# Mutating a minibinder against a YpoC family protein

The target was a YpoC family protein from Aquibacillus.

Target sequence: MFDKGKQYIAEWKRSKDTIATLYNERKYKDAVEPMLQQVTAFKKALYEVNKKNDSSRETFQSDVKDFSYKPMNVTDRVTFIEENPEQYHCYIQLNELFMELEKIYARAEIMEARNS

Starting binder: MSLKEKIKKIQKNYEKLLKLLSDPDADLEEMRKLLIKIDKQSIEAYRQVEDEGIDDEELIDALKQGVNVYFLYYRMYKKRKAAAEEQ

Folding the sequences together gives this model.
């Protein structure tokens, strides 16, 4: 069941242009909170599609080692965004991650349909 | 300033950053400041593409290539910073 992750992906699509406008208007500090919220949403969706739970006992980097469905370099890309959410290049990176995640969700749903 | 001239300035700053990253004695703070400067220059270029409706594929592709270069150089800077903290 991938309903929560699809909601997160849809929410990114609805809000990404508003977030981009903050950078365009040089409101870099105002972009920090929504970017960190969206990175958290991205990670939750990635756990969901891999049928894993985000336990506070392990780091994202450790958990990702067991994921079958993941973007390339996802740990470094997420860390980059989490450490630098005021930078526009982190917005670009997060948008790429969400586009890759949407493709991952589409593939995972095909796999689930084949097993039913 | 034209989008082409903005891209040339960004490219010059990437070249300067690469020289710093290649110099073992270079100042980490100078690298950090240059990354921030390149990010700000890049948003002005992307803004110009949007504001002016620029559809020149060669220039847009150059900006997109810059996205990957930025992440690569950020990773190199992080490795240099981590190495310096161990010493």

All structures and outcomes here were computed, not measured in an assay.

## Contacts along binder helices 2 and 3

In trial 1, when Ile43Val/Tyr46Ile/Tyr74Gly was introduced, the predicted complex was about as tight as before. Binder Ile43 and Tyr46 had rested against target Tyr88, and binder Tyr74 against target Phe80. None of the smaller replacements kept a steady contact, but the binder sat differently, so the result said little about the original arrangement. The parent sequence, meaning the best design so far, changed only on an improvement and therefore stayed.

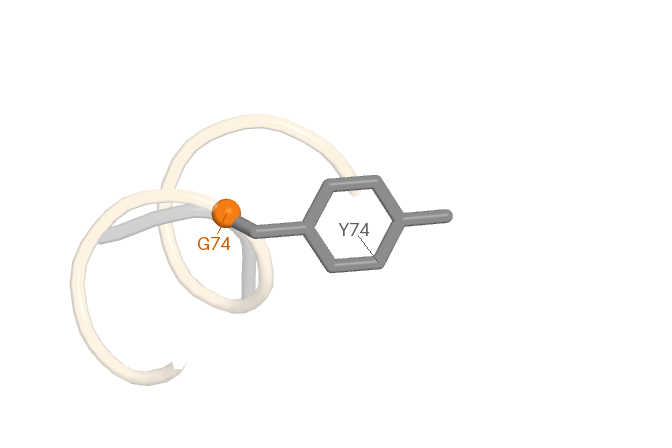
Tyr74Gly, with the old binder overlaid on the new pose and no target residue near enough to draw (in close-ups, old side chains are gray, new ones orange and target residues blue). In every panel, a dashed line is a polar contact in that particular model; only those that persist from model to model count as bonds in the text.

Relative to the parent sequence, Ser42Thr in trial 2 did not appreciably alter the predicted association. Serine had only grazed target His89. Threonine, larger by a methyl group, settled against it, as did binder Asp39 and Val67, without evident benefit.

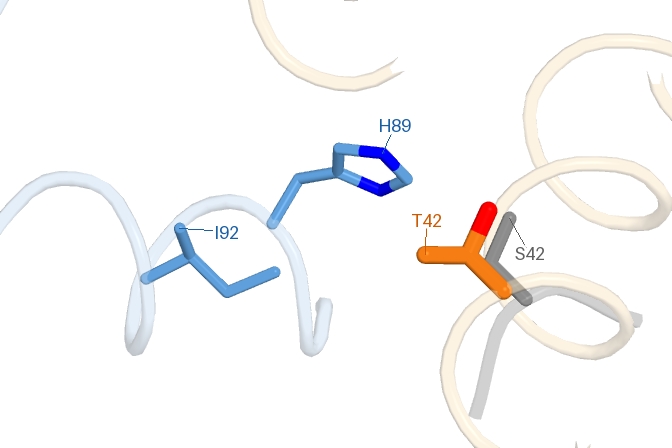
Ser42Thr with target His89 and Ile92.

In trial 3, Arg47Ile was favorable for predicted binding. The arginine had hydrogen-bonded to the backbone of target Asn24, but its positive charge lay near target Arg26. Isoleucine instead packed against Asn24, and relief from repulsion probably outweighed the lost bond. The mutation entered the parent sequence.

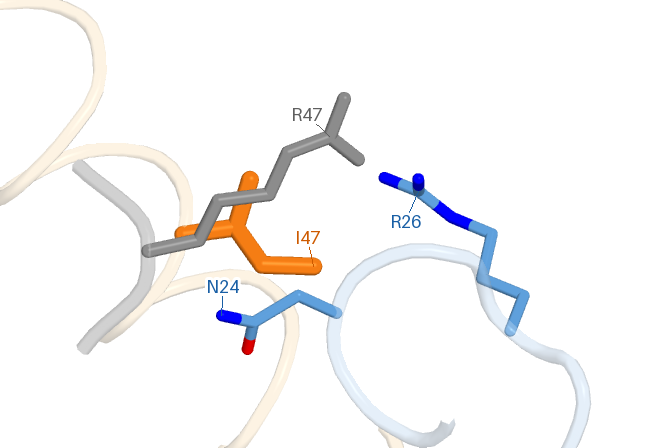
Arg47Ile with target Asn24 and Arg26.

## Helix 3 beside target Asp76, Phe80 and Glu83

For Tyr74Asn in trial 4, the computed binding verdict was strongly unfavorable. Asparagine still met target Phe80 but lost the tyrosine's hydrogen bonds to target Glu83 and Asn84. The salt bridge from binder Lys78 to Glu83 also disappeared. In this pose, a polar group apparently needed the reach of the tyrosine ring.

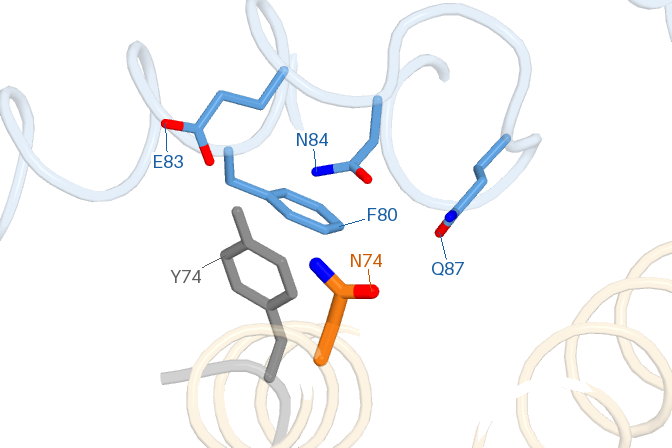
Tyr74Asn with target Phe80, Glu83, Asn84 and Gln87.

When Arg75Gln was introduced in trial 5, the modelled complex was about equally tight. A salt bridge with target Asp76 gave way to simple packing, while binder Tyr74 gained packing against target Asn84. The charge pair therefore seemed dispensable.

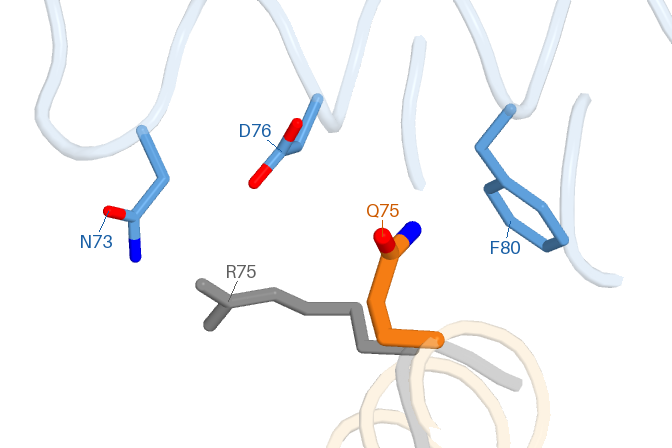
Arg75Gln with target Asn73, Asp76 and Phe80.

## The target's tyrosine patch and acidic edge

In trial 6, Ile43Gly/Tyr46Phe/Phe71Trp greatly weakened the predicted association relative to the parent sequence. Binder Ile43 had nestled among target Tyr23, Tyr28 and Tyr88, whereas glycine only brushed Tyr88. Both aromatic replacements kept their partners. Glycine, which removes nonpolar surface and destabilizes helices, was a plausible cause, although it was not tested alone.

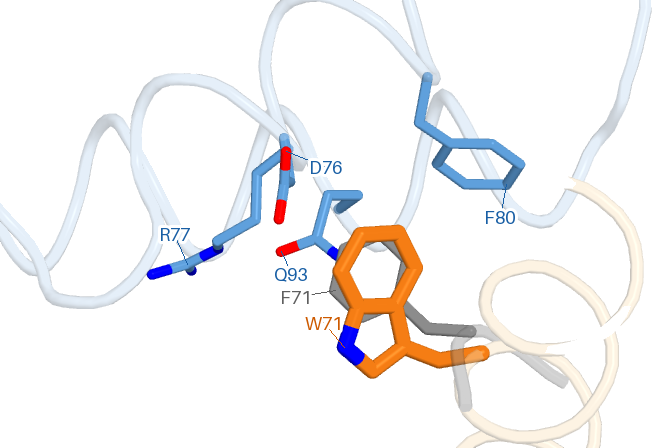
Phe71Trp with target Asp76, Arg77, Phe80 and Gln93.

Ile43Arg/Ile47Leu/Lys78Tyr, in trial 7, was highly unfavorable for modelled binding. Binder Arg43 hydrogen-bonded to target Tyr28 but brought positive charge near target Arg26. Binder Tyr78 gave up the salt bridge to target Glu83, while binder Leu47 preserved contact with target Asn24. Either change in charge could have contributed.

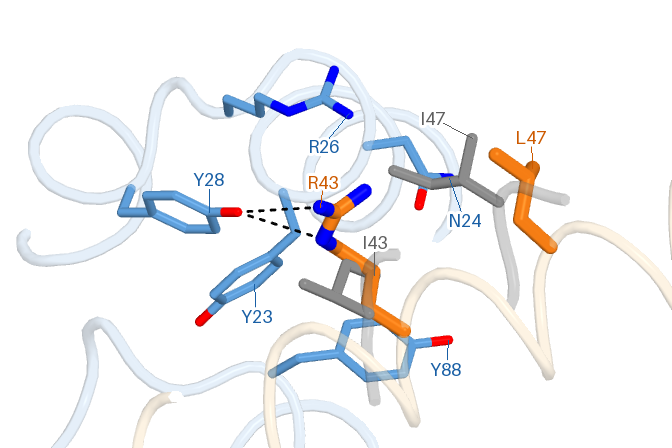
Ile43Arg/Ile47Leu with target Tyr23, Asn24, Arg26, Tyr28 and Tyr88.

For Asp39Asn/Tyr74Phe/Arg75Leu in trial 8, the predicted binding verdict was unfavorable. Binder Asp39 had hydrogen-bonded to target His89 and to the backbone of target Tyr88 and His89. The pose shifted, leaving binder Asn39 and Phe74 without lasting partners, though binder Leu75 lay against target Asp76. Losing the carboxylate and the hydroxyl may have removed bonds that held the binder in register.

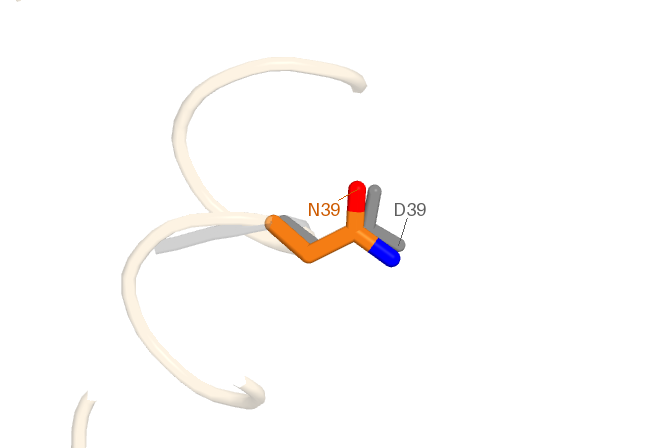
Asp39Asn, with the old binder overlaid on the new pose and no target residue near enough to draw.

## Around target Arg26 and Asp76

When Glu44Asp was introduced in trial 9, the predicted complex was weaker. Aspartate is a methylene group shorter than glutamate, yet it kept the salt bridge with target Arg26. The contacts did not explain the decline.

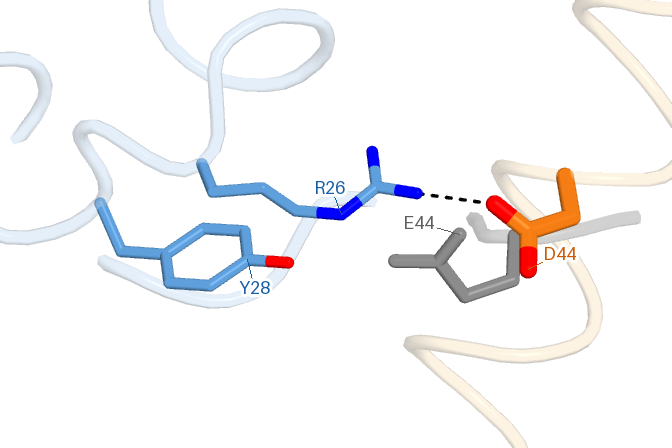
Glu44Asp with target Arg26 and Tyr28.

Relative to the parent sequence, Arg75Tyr in trial 10 sharply weakened the computed association. Packing replaced the salt bridge to target Asp76. Because glutamine had made the same exchange harmlessly, the missing bridge was an insufficient explanation. A bulky ring may have suited this polar edge poorly.

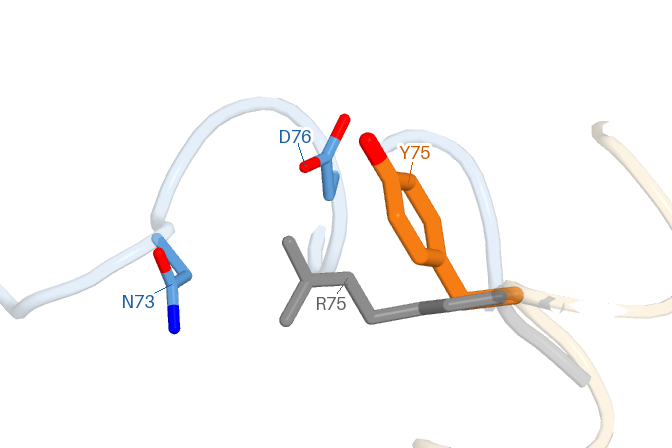
Arg75Tyr with target Asn73 and Asp76.

In trial 11, Ile47Leu/Phe71Asn/Arg75Phe was very unfavorable for predicted binding. In the parent sequence, binder Phe71 had covered target Asp76, Arg77 and Phe80. The mutant could not be placed reliably on the target, so its contacts could not be interpreted.

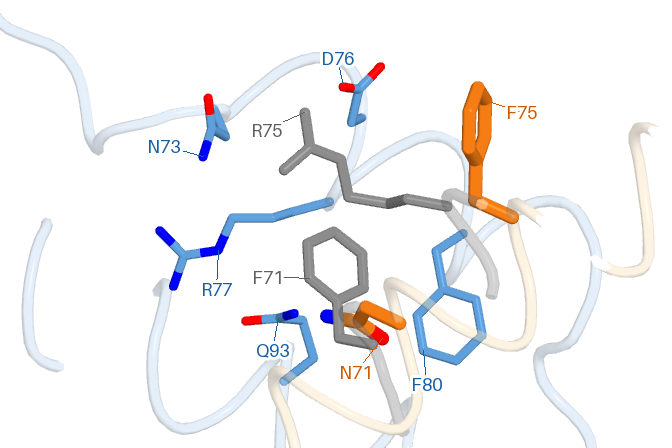
Phe71Asn/Arg75Phe with target Asn73, Asp76, Arg77, Phe80 and Gln93.

## Target His89 and the surrounding rings

For Ser42Thr, retried in trial 12 on a parent sequence now carrying Ile47, the computed binding verdict was favorable. Binder Thr42, Asp39 and Val67 again closed around target His89. These were the same gains as in trial 2, so the contacts did not explain the different outcome, but the mutation's value may have depended on its background. This time it was kept.

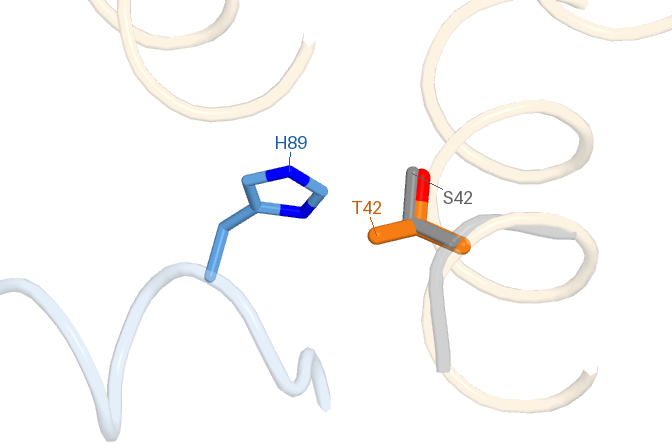
Ser42Thr with target His89.

When Ile43Leu/Asn68Glu/Arg75Gln was introduced in trial 13, the modelled complex was tighter. Leucine retained the contacts with target Tyr23, Tyr28 and Tyr88, and binder position 68 had no stable partner before or after. Glutamine dropped the salt bridge and only skimmed target Asp76 and Phe80, while binder Tyr74 gained packing against target Asn84. No single mutation could be credited, and all three entered the parent sequence.

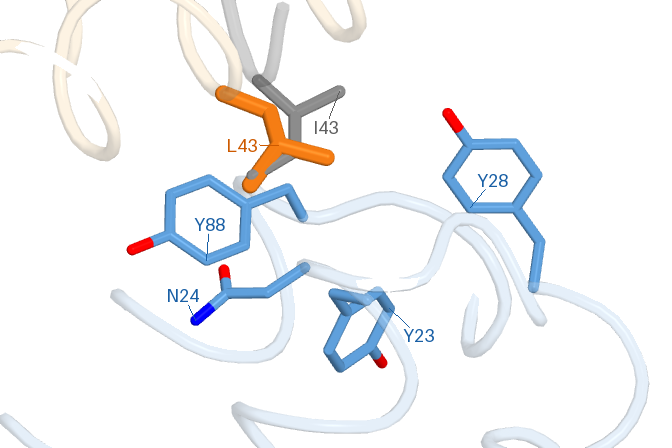
Ile43Leu with target Tyr23, Asn24, Tyr28 and Tyr88.

In trial 14, Tyr70Lys greatly weakened the predicted association relative to that new parent sequence. The tyrosine had lain against target Phe80 and His89 and hydrogen-bonded to target Gln87. Lysine held none of these contacts, and packing was also lost between binder Asp39 and target His89, and between binder Lys40 and target Tyr28. A flexible, charged chain was presumably a poor substitute for a flat ring.

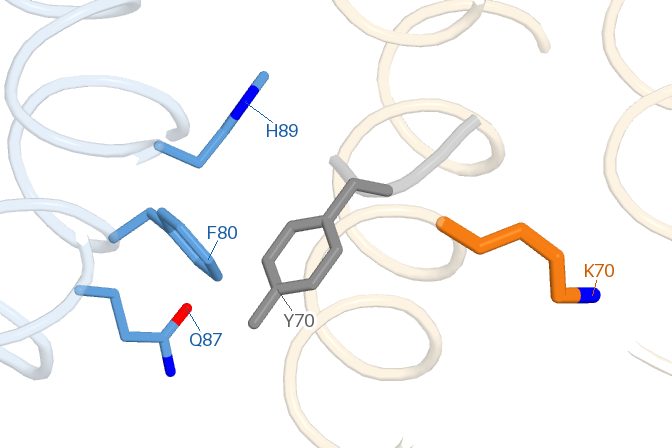
Tyr70Lys with target Phe80, Gln87 and His89.

Ile38Val/Ile47Phe/Phe71Asn, in trial 15, was strongly unfavorable for computed binding. Binder position 38 remained marginal, and binder Phe47 reached beyond target Asn24 to target Ala20 and Tyr88. However, binder Leu43 lost its packing against target Tyr28, and binder Asn71 made only glancing contacts. Crowding at position 47 or lost nonpolar surface at position 71 could have been responsible.

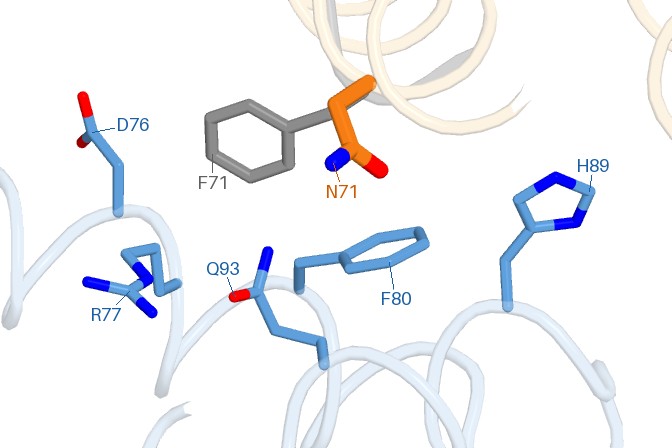
Phe71Asn with target Asp76, Arg77, Phe80, His89 and Gln93.

## From target Ile92 to Arg26

For Tyr14Thr/Glu44Asp/Val67Asp in trial 16, the predicted binding verdict was neutral. Binder position 14 lost a faint contact with target His89, and binder Asp44 still paired with target Arg26. Binder Asp67 kept valine's packing against target His89 and Ile92 and added a hydrogen bond to the histidine, possibly offsetting the cost seen earlier for Glu44Asp.

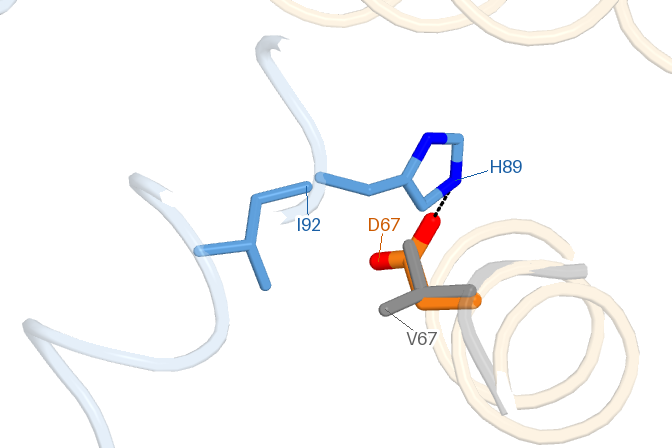
Val67Asp with target His89 and Ile92.

When Ile38Leu/Glu44Arg/Tyr46Phe was introduced in trial 17, the modelled complex was essentially no tighter or weaker. Binder Leu38 stayed peripheral, and binder Phe46 still leaned on target Tyr88 and Ile92. Binder Arg44 replaced the salt bridge to target Arg26 with a like-charge pair, and the contacts did not reveal why this was tolerated.

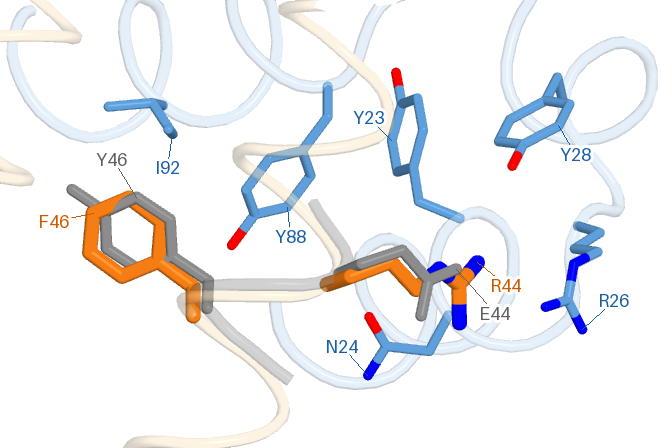
Glu44Arg/Tyr46Phe with target Tyr23, Asn24, Arg26, Tyr28, Tyr88 and Ile92.

## The side chains facing target Phe80

Relative to the parent sequence, Tyr70Phe in trial 18 left the predicted association about unchanged. The hydrogen bond to target Gln87 vanished, but the ring stayed against target Phe80 and His89. Set beside Tyr70Lys, this suggested that the ring mattered more than its hydroxyl.

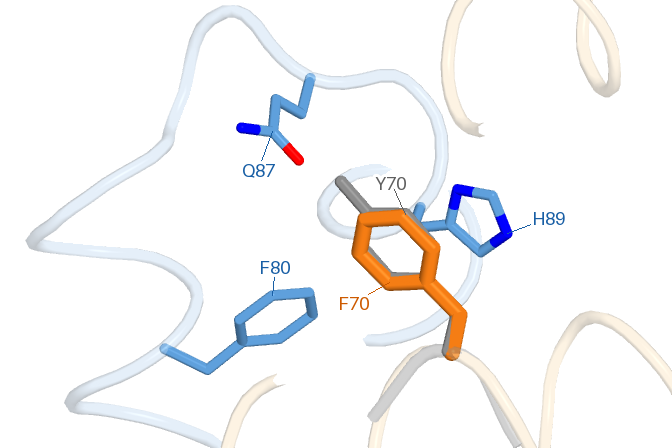
Tyr70Phe with target Phe80, Gln87 and His89.

In trial 19, Phe71Leu was neutral for predicted binding. Leucine kept contact with target Phe80 while releasing target Asp76 and Arg77. Binder Gln75 settled against Asp76, and binder Lys40 lost its packing against target Tyr28. Nonpolar contact with Phe80 appeared to suffice here.

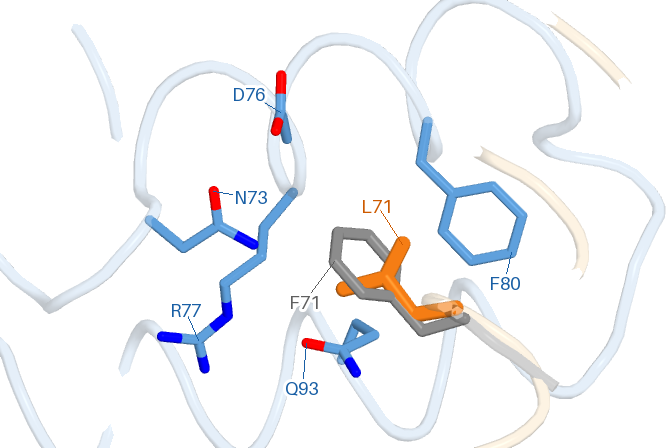
Phe71Leu with target Asn73, Asp76, Arg77, Phe80 and Gln93.

## The interface as a whole

The best design came from trial 13 and carried Ser42Thr/Ile43Leu/Arg47Ile/Asn68Glu/Arg75Gln. It was predicted to bind far better than the starting binder, with a confidently modelled interface.

Final binder: MSLKEKIKKIQKNYEKLLKLLSDPDADLEEMRKLLIKIDKQTLEAYIQVEDEGIDDEELIDALKQGVEVYFLYYQMYKKRKAAAEEQ

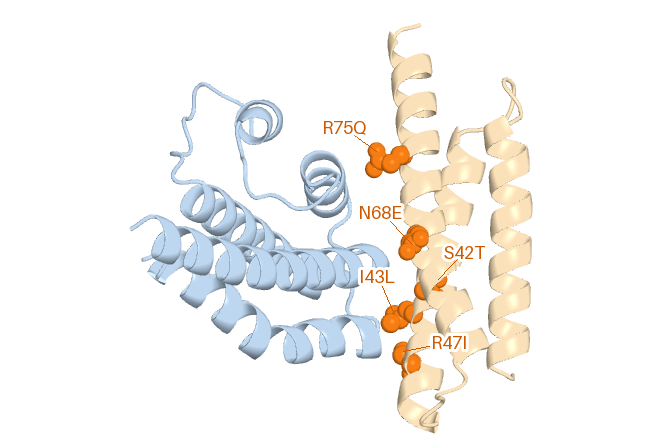
The final complex, with the target pale blue, the binder pale orange and side chains that differ from the start as orange spheres.

On binder helix 2, the predictions favored Asp39 bonded to target Tyr88 and His89, with threonine at binder position 42 beside the histidine. They also favored a sizable aliphatic residue at position 43 among the target's tyrosines, glutamate over aspartate at 44, and isoleucine over arginine at 47.

On binder helix 3, they favored an aromatic ring at 70, phenylalanine or leucine at 71, and tyrosine at 74, all gathered around target Phe80. Binder Lys78 paired with target Glu83, and position 75 accepted arginine or glutamine.

The predictions argued most directly against lysine at binder position 70, asparagine at 74 and tyrosine at 75. Glycine or arginine at 43 and asparagine at 71 also looked best avoided, although that evidence came only from combined mutations.